Side-chain replacements in a minibinder against a Reichenbachiella response regulator

The target was a response regulator from Reichenbachiella sp. ABR2-5, and the sequence used may represent only one domain of the protein. Its binding site combined helical surface with neighbouring loops.

Target sequence: MRVLIVDDSVYSIALIGLIVKRKGHEVVGETKNGEEAAAMIKELKPDIVTLDNMLNDIDGTDVLAKLEGDFNPNQFIVISGSYEESVLAEYKKFGITRFLKKPFEPQELEEALEKAAGSLLTK

Starting binder, 83 residues: QRDLFERLFLIVFRLAYRYDEGEEDRATERDIAEIFELFQRIRQGGGSKASASDIDRFLEILKRVDFEAYERARDLFEEARRQ

Backbone model:
């Protein structure tokens, strides 16, 4: 699977990247900025996107809004240090079902990657 | 080793996350960067190639900035050496 990592922490990007590569997936891009992330999703067409809820310029929900429905919700694993009910509700309106809370154990991301890959194969 | 990557990963992630959130005041940015670099070197050495000096330095920094994390990491390295 080709994975785009979207996170405003250089350490989170590197740590997520280690797990992605350990599971035999490819990191096709990394970014700290939400506007750049939206452009990269359109250009690189990754299979999976790990999406931080809070980014330097905009929120993760704004990234999804910029895609204007041209995405598969099953491609996304949303990652955040905290989850308020209102924030979760916004992601669920986009059809997002995969959420991880920072800091997470490697197994949590590994399982999320496996489930996402399985869902994409079934379209 | 079986759990070494996973346990060191979580130690490093928790420390870096607390620092990024402004919740870690015993560690400087240099401390976090050095811990992360040492973690990478130790991981790439695969236990058998990890230098004792890298492990010693990693533990030295942890002992100063997060004693509980230091104790966990120390025990993990001791366990790995016995295997």
């Amino acid at each position: 699977m080709r994975v785009l990592i979207v996170d405003d922490s250089v350490y989170s990007i590197a740590l997520i990247g280690l797990i992605v590569k350990r599971k035999g997936h490819e990191v096709v891009g990394e970014t700290k900025n939400g506007e750049e992330a939206a452009a990269m999703i359109k250009e690189l067409k990754p299979d999976i996107v790990t999406l931080d809820n809070m980014l330097n310029d905009i929120d993760g929900t704004d990234v999804l809004a910029k895609l204007e429905g041209d995405f598969n919700p099953n491609q996304f694993i949303v990652i955040s240090g905290s989850y308020e009910e209102s924030v979760l509700a916004e992601y669920k309106k986009f059809g997002i079902t995969r959420f991880l809370k920072k800091p997470f154990e490697p197994q949590e991301l590994e399982e999320a990657l496996e489930k996402a890959a399985g869902s994409l194969l079934t379209k | 080793q079986r759990d070494l990557f996973e346990r060191l990963f979580l130690i490093v992630f928790r420390l870096a996350y607390r620092y990024d959130e402004g919740e870690e005041d015993r560690a400087t940015e240099r401390d976090i960067a050095e811990i992360f670099e040492l973690f990478q070197r130790i991981r790439q050495g695969g236990g058998s190639k990890a230098s004792a000096s890298d492990i010693d330095r990693f533990l030295e920094i942890l002992k100063r900035v997060d004693f509980e994390a230091y104790e966990r990491a120390r025990d993990l390295f001791e366990e790995a050496r016995r295997q």

All structures and binding outcomes described here were computed, not measured.

On the target, a helical stretch presented Tyr11, Ala14, Leu15, Leu18, Ile19 and Arg22, with Ser9 in the preceding loop. Beside it lay Gly81 and a loop from Lys102 to Glu105, which led into a helix bearing Pro106, Gln107 and Glu110. The starting binder laid its first helix across this surface, while its second helix covered target Tyr11, Ala14, Leu15 and Leu18. Each variant was built on the current lead, initially the starting binder, and compared with it.

For the variant with F13M and Y17R, binding to the target probably deteriorated sharply. In the binder's first helix, Phe13 had rested against target Leu15 and Lys102 to Phe104, and Tyr17 against target Gly81, Lys102 and Pro103. The variant could not be placed reliably on the target. Exchanging both rings for flexible chains, one positively charged near the target's lysine, may have removed too much support.

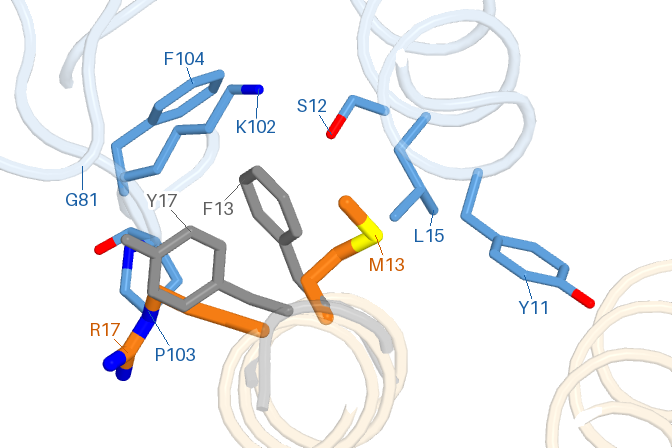
F13M and Y17R laid onto the earlier design's pose near target Leu15, Gly81 and Lys102 to Phe104, with old side chains gray, new ones orange and target residues blue. Only one of the repeated predictions is pictured each time, with dashes for its possible hydrogen bonds; the text follows the consensus of the predictions, so the two can differ.

Compared with the current lead, the F9Y and F36Y variant was predicted to bind far more weakly. Binder Phe9, in the first helix, had contacted target Leu15, Ile19 and Pro106, and Phe36, in the second, had covered target Tyr11, Ala14 and Leu15. No dependable binding arrangement emerged. A hydroxyl buried without a hydrogen-bond partner is costly, and either replacement could have introduced one.

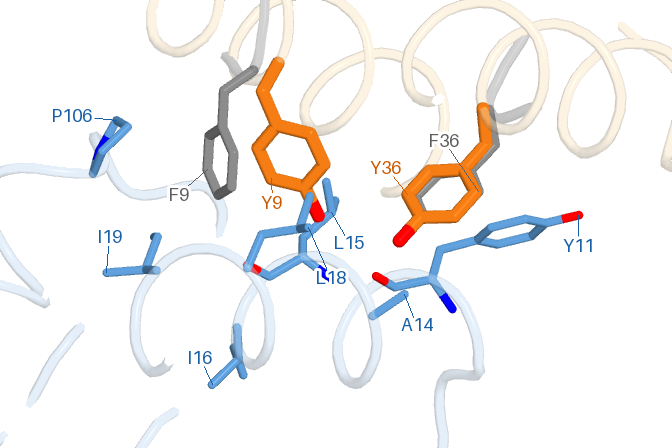
F9Y and F36Y laid onto the earlier design's pose near target Tyr11, Ala14, Leu15, Ile19 and Pro106.

The binder was next altered by Y17E and I32F, and its predicted grip loosened. Binder Glu17 hydrogen-bonded to target Ser12 and still met Lys102, but no longer reached Gly81 or Pro103. In the binder's second helix, Phe32 lay against target Tyr11 as isoleucine had. Elsewhere, binder Glu6, Ala16 and Arg43 lost their links to target Gln107, Tyr11 and Leu18, respectively. The new hydrogen bond may have been poor compensation for the tyrosine ring, although the replacements were not separated.

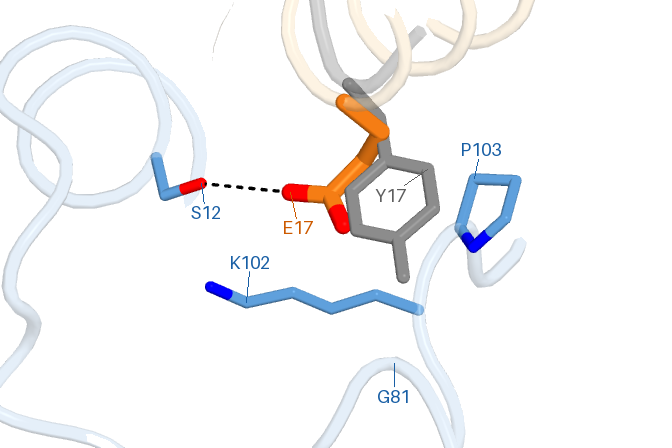
Y17E beside target Ser12, Gly81, Lys102 and Pro103.

With E6D, binding probably improved. Glu6, early in the binder's first helix, had formed a salt bridge with target Arg22, touched Pro106 and hydrogen-bonded to Gln107, but sat close to the like-charged Glu110. The shorter aspartate kept the salt bridge and the proline contact while giving up both the hydrogen bond and the approach to Glu110. Reduced repulsion was a plausible explanation, and this variant became the current lead.

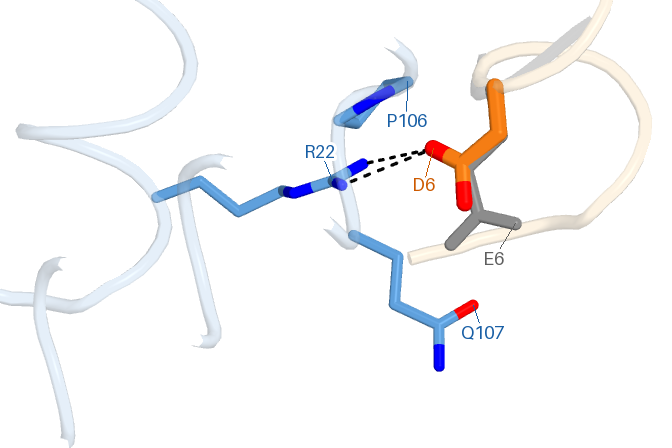
E6D beside target Arg22, Pro106 and Gln107.

The variant carrying D20T and I32E was computed to be much weaker than the current lead. Asp20, near the end of the binder's first helix, had hydrogen-bonded to target Ser9, and binder Ile32 had given target Tyr11 a nonpolar neighbour. The variant's position on the target was uncertain. Threonine may have failed to reach the serine, or a charge beside the aromatic ring may have been poorly tolerated.

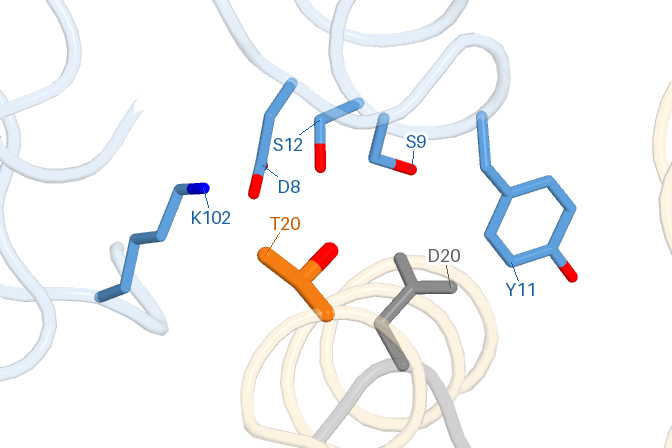
D20T near target Asp8, Ser9, Tyr11 and Ser12.

F13H and E29V together greatly loosened the modelled grip. Binder His13 retained target Leu15, Pro103 and Phe104 and hydrogen-bonded to the Phe104 backbone, but lost Lys102. In the binder's second helix, Glu29 had only grazed target Tyr11, and valine made no persistent contact. New contacts from binder Phe9, Val12 and Tyr19 did not offset the decline. A smaller, more polar ring at position 13 seemed the likelier cause, given the marginal role of position 29.

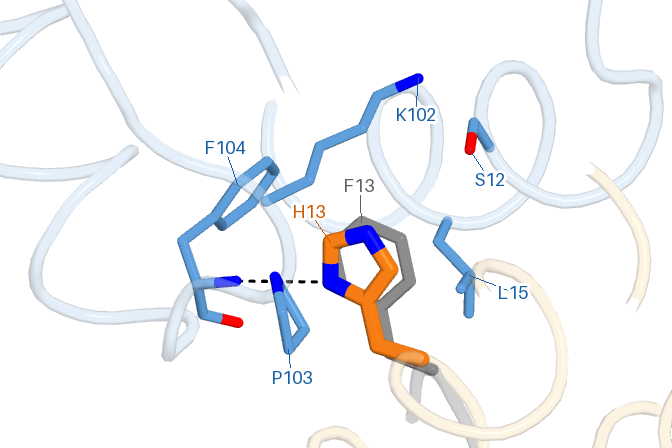
F13H beside target Leu15, Lys102, Pro103 and Phe104.

For the F9Y and I32M variant, binding was expected to improve. Binder Tyr9 preserved the contacts with target Leu15, Ile19 and Pro106, and its hydroxyl found a partner in the Leu15 backbone. Binder Met32 stayed against target Tyr11, which binder Tyr19 now also contacted. Either replacement could have contributed, and both were carried forward in the current lead. Since tyrosine was accommodated at position 9, F36Y became the more likely source of the earlier decline with F9Y and F36Y.

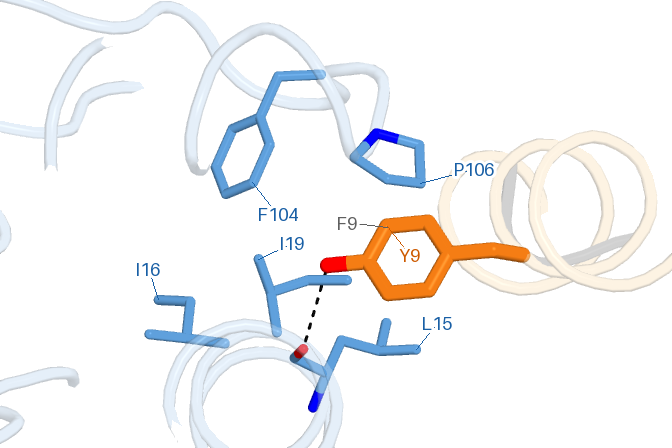
F9Y beside target Leu15, Ile19 and Pro106.

The E29D variant and the current lead were roughly equivalent in predicted binding. At binder position 29, both acids only brushed target Tyr11, so shortening the side chain apparently disturbed little. The replacement was not retained.

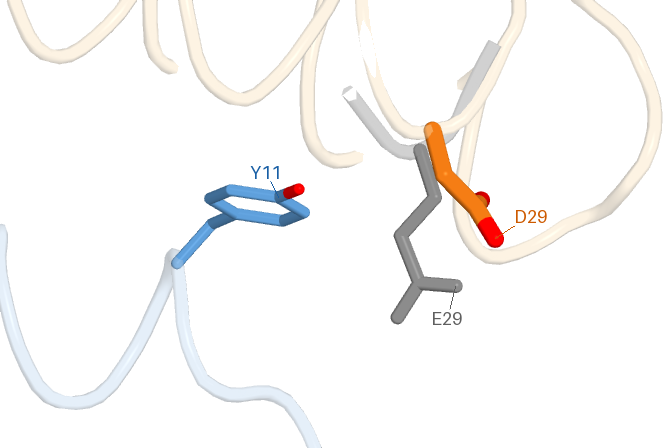
E29D beside target Tyr11.

When the binder was altered by D6M and D20W, its computed grip loosened severely. Binder Asp6 had paired with target Arg22 and touched Pro106, while binder Asp20 had bonded to target Ser9. No credible complex was obtained. Methionine cannot form a salt bridge and tryptophan is far bulkier than aspartate, so the polar attachments at both ends of the helix may have been lost together.

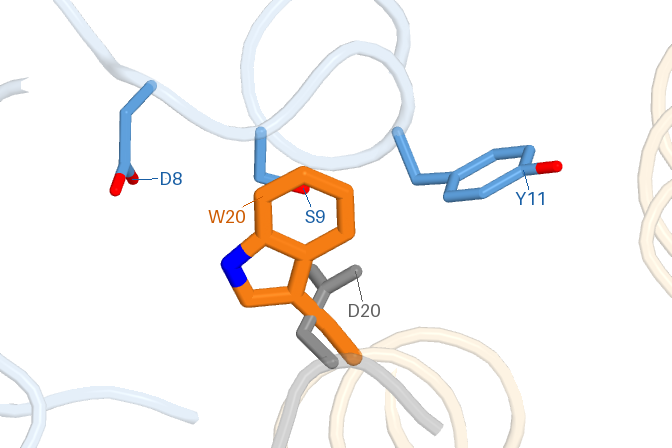
D20W near target Asp8, Ser9 and Tyr11.

With A16Q, E29D and R41D, binding probably deteriorated. Gln16, in the binder's first helix, lay against target Tyr11 as alanine had. The binder's Ala33 backbone gained a hydrogen bond to that tyrosine, while binder Tyr19 lost contact with it. Binder Asp29 remained marginal, and position 41, in the second helix, had no regular target contact before or after. Because E29D alone had been neutral, crowding by the glutamine was a reasonable suspicion, though R41D could not be excluded.

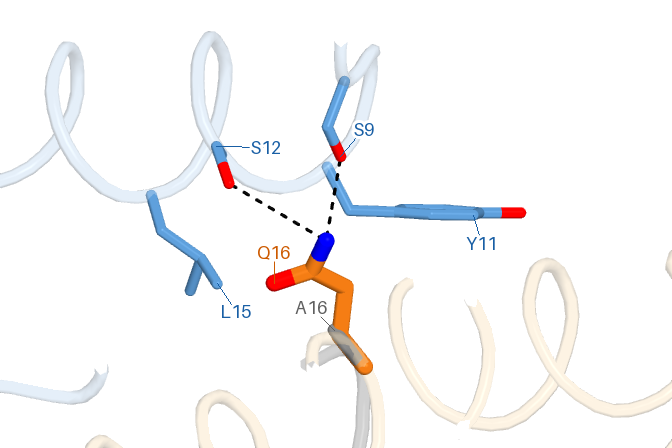
A16Q near target Ser9, Tyr11, Ser12 and Leu15.

Against the current lead, the R2E, T28S and A52Q variant had about the same predicted strength. Arg2, at the start of the binder's first helix, had formed a salt bridge with target Glu110 while lying near the like-charged Arg22. Glutamate engaged neither, so the lost attraction and lost repulsion may have cancelled. Binder positions 28, in a loop, and 52, in the third helix, stayed out of lasting contact with the target. The current lead was kept.

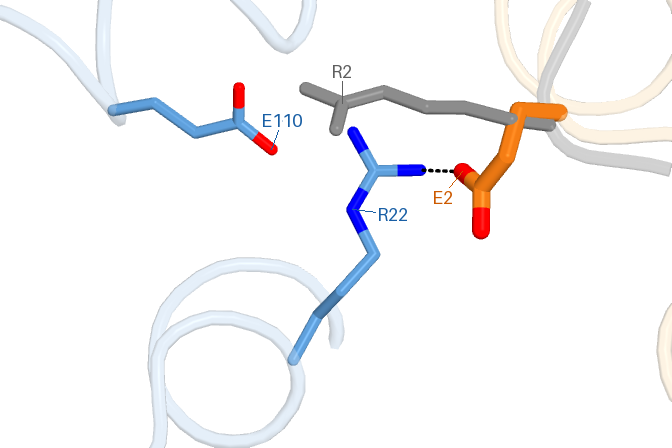
R2E near target Arg22 and Glu110.

The binder then received D25P, R43L and G47L, which tightened its predicted grip. Binder loop positions 25 and 47 had no consistent target contact in either form, and Leu43, in the second helix, only skimmed target Leu18, as arginine had. Nearby, binder Phe39 gained contact with target Leu15, while binder Gln40 lost contact with target Leu18. A stiffer loop or a slight resettling of the helix was conceivable, but the contacts did not clearly explain the gain. All three replacements entered the current lead.

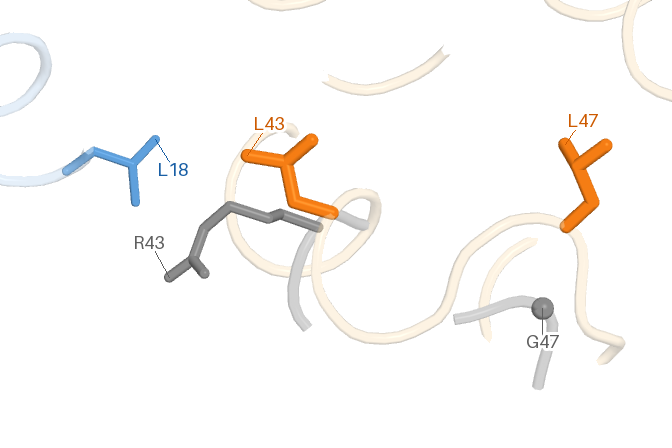
R43L and G47L near target Leu18.

For A16Q alone, binding probably worsened. Binder Gln16 again met target Tyr11, and the hydrogen bond from the binder's Ala33 backbone to that tyrosine reappeared. No contact was lost, so the cause was not evident. One interpretation was that a small, nonpolar alanine suited the space beside the ring better than a long, polar chain.

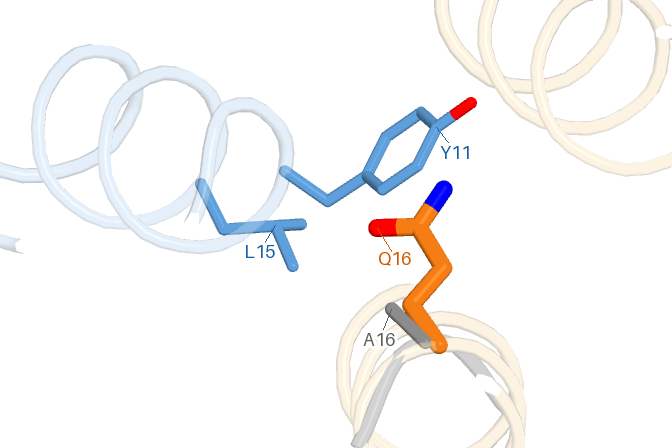
A16Q beside target Tyr11 and Leu15.

The variant combining R2E, F5L and F13M was modelled as far weaker than the current lead. Binder Glu2 lost the salt bridge to target Glu110 and only grazed Arg22. Phe5, in the binder's first helix, had lain against target Ile19, Arg22 and Pro106, none of which leucine reliably reached. Binder Met13 kept target Leu15, Pro103 and Phe104 but lost Lys102, and binder Phe39 parted from target Leu18. As R2E had been tolerated in an earlier combination, the removal of the rings probably mattered more.

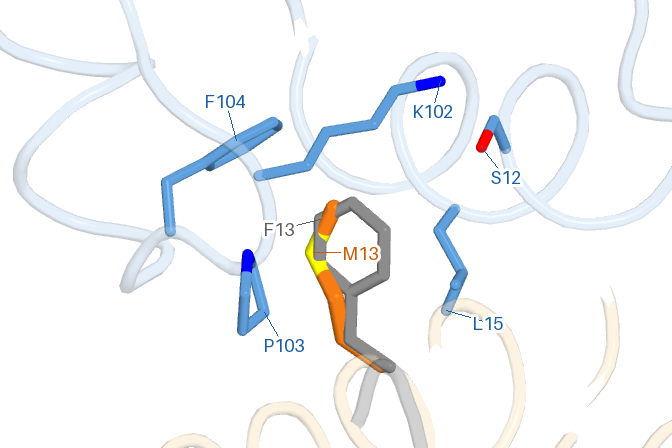
F13M beside target Leu15, Lys102, Pro103 and Phe104.

Altering the binder by F13L and E21R loosened its expected grip considerably. Position 21, in the binder's first helix, made no sustained target contact with either charge. Binder Leu13, like histidine and methionine before it, reached target Leu15, Pro103 and Phe104 but not Lys102. This suggested that the position needed the breadth of a phenyl ring as well as nonpolar character, although it was never changed on its own.

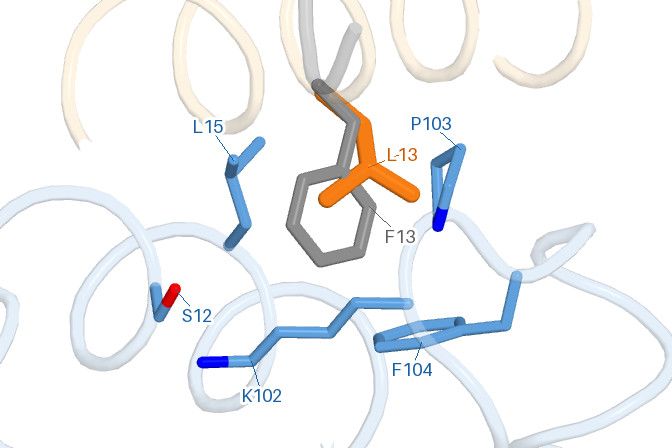
F13L beside target Leu15, Lys102, Pro103 and Phe104.

With Y9L, R14N and D20G, binding probably deteriorated greatly. Binder Leu9 still touched target Leu15 and Pro106 but lost Ile19 and the backbone hydrogen bond. Binder Arg14 had rested on target Pro103, which asparagine scarcely reached, and binder Gly20 offered no bond to target Ser9. Binder Phe5 also lost target Ile19, Tyr19 left target Tyr11, and Arg2 approached the like-charged target Lys23. New contacts from binder Phe13 and Glu29 apparently could not make up for shortening several side chains along the first helix.

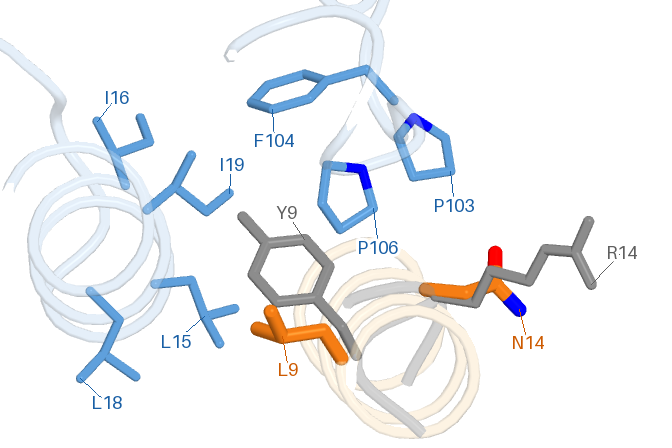
Y9L and R14N near target Leu15, Ile19, Pro103 and Pro106.

Relative to the current lead, the A16Q, Y17R and D20E variant was predicted to be weaker. Binder Gln16, still against target Tyr11, hydrogen-bonded to Ser9, and binder Glu20 maintained the bond to that serine. Binder Arg17 kept target Lys102 and Pro103 but lost Gly81 and brought a positive charge near the lysine. Around target Tyr11, binder Glu29 and the Ala33 backbone gained hydrogen bonds while binder Tyr19 lost contact. Repulsion may have contributed, but A16Q alone had already produced a decline.

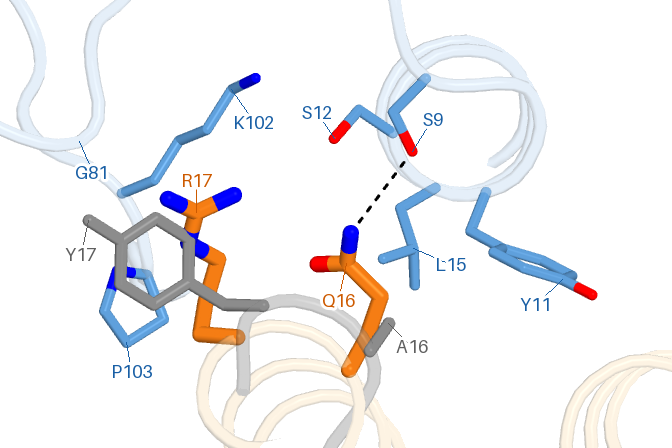
Y17R and A16Q near target Ser9, Tyr11, Gly81, Lys102 and Pro103.

The binder was also altered by A16Q and Q40A, and its predicted grip loosened markedly. Binder Gln16 contacted target Tyr11 and bonded to Ser9, while binder Tyr19 again lost its hold on the target's tyrosine. Position 40, in the binder's second helix, had no stable target contact with either side chain. The contacts left it unclear why the decline exceeded that of A16Q alone.

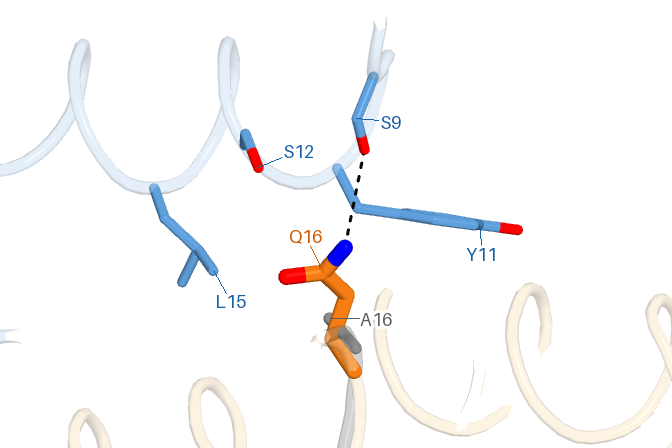
A16Q near target Ser9, Tyr11, Ser12 and Leu15.

The best design overall carried E6D, F9Y, D25P, I32M, R43L and G47L. It was predicted to bind far better than the starting binder, and its interface was modelled with confidence. In this complex, binder Asp6 touched target Pro106 and hydrogen-bonded to Gln107, without its earlier salt bridge to Arg22.

Final sequence: QRDLFDRLYLIVFRLAYRYDEGEEPRATERDMAEIFELFQRILQGGLSKASASDIDRFLEILKRVDFEAYERARDLFEEARRQ

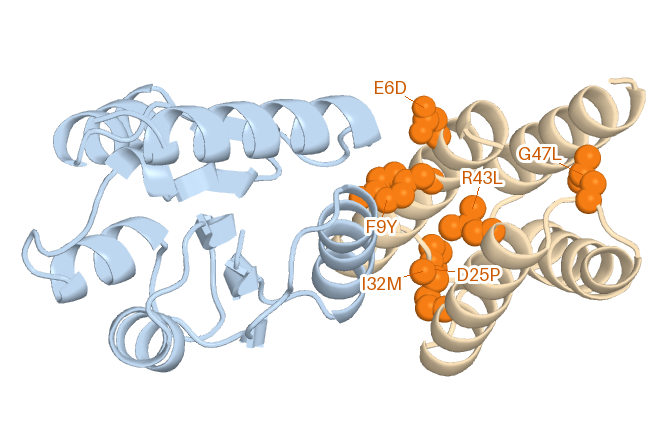
The whole final complex, with the target pale blue, the binder pale orange and side chains that differ from the start shown as orange spheres.

Taken together, the predictions favored a row of aromatic side chains on the binder's first helix: Phe5 against target Ile19, Arg22 and Pro106, Tyr9 bonded to the target's Leu15 backbone, Phe13 spanning target Leu15 and Lys102 to Phe104, and Tyr17 over target Gly81, Lys102 and Pro103. They favored a short acid at binder position 6, clear of target Glu110, and aspartate at position 20 to bond with target Ser9. Around target Tyr11, Leu15 and Leu18, the preferred binder surface was nonpolar, with a small Ala16, a flexible Met32, and Phe36 and Phe39. The predictions argued against glutamine at binder position 16 and, on evidence from combined replacements only, against exchanging the rings for smaller or charged side chains, adding a hydroxyl at position 36 or placing a charge at position 32. Extra hydrogen bonds did not rescue predicted binding where the close nonpolar fit was disturbed.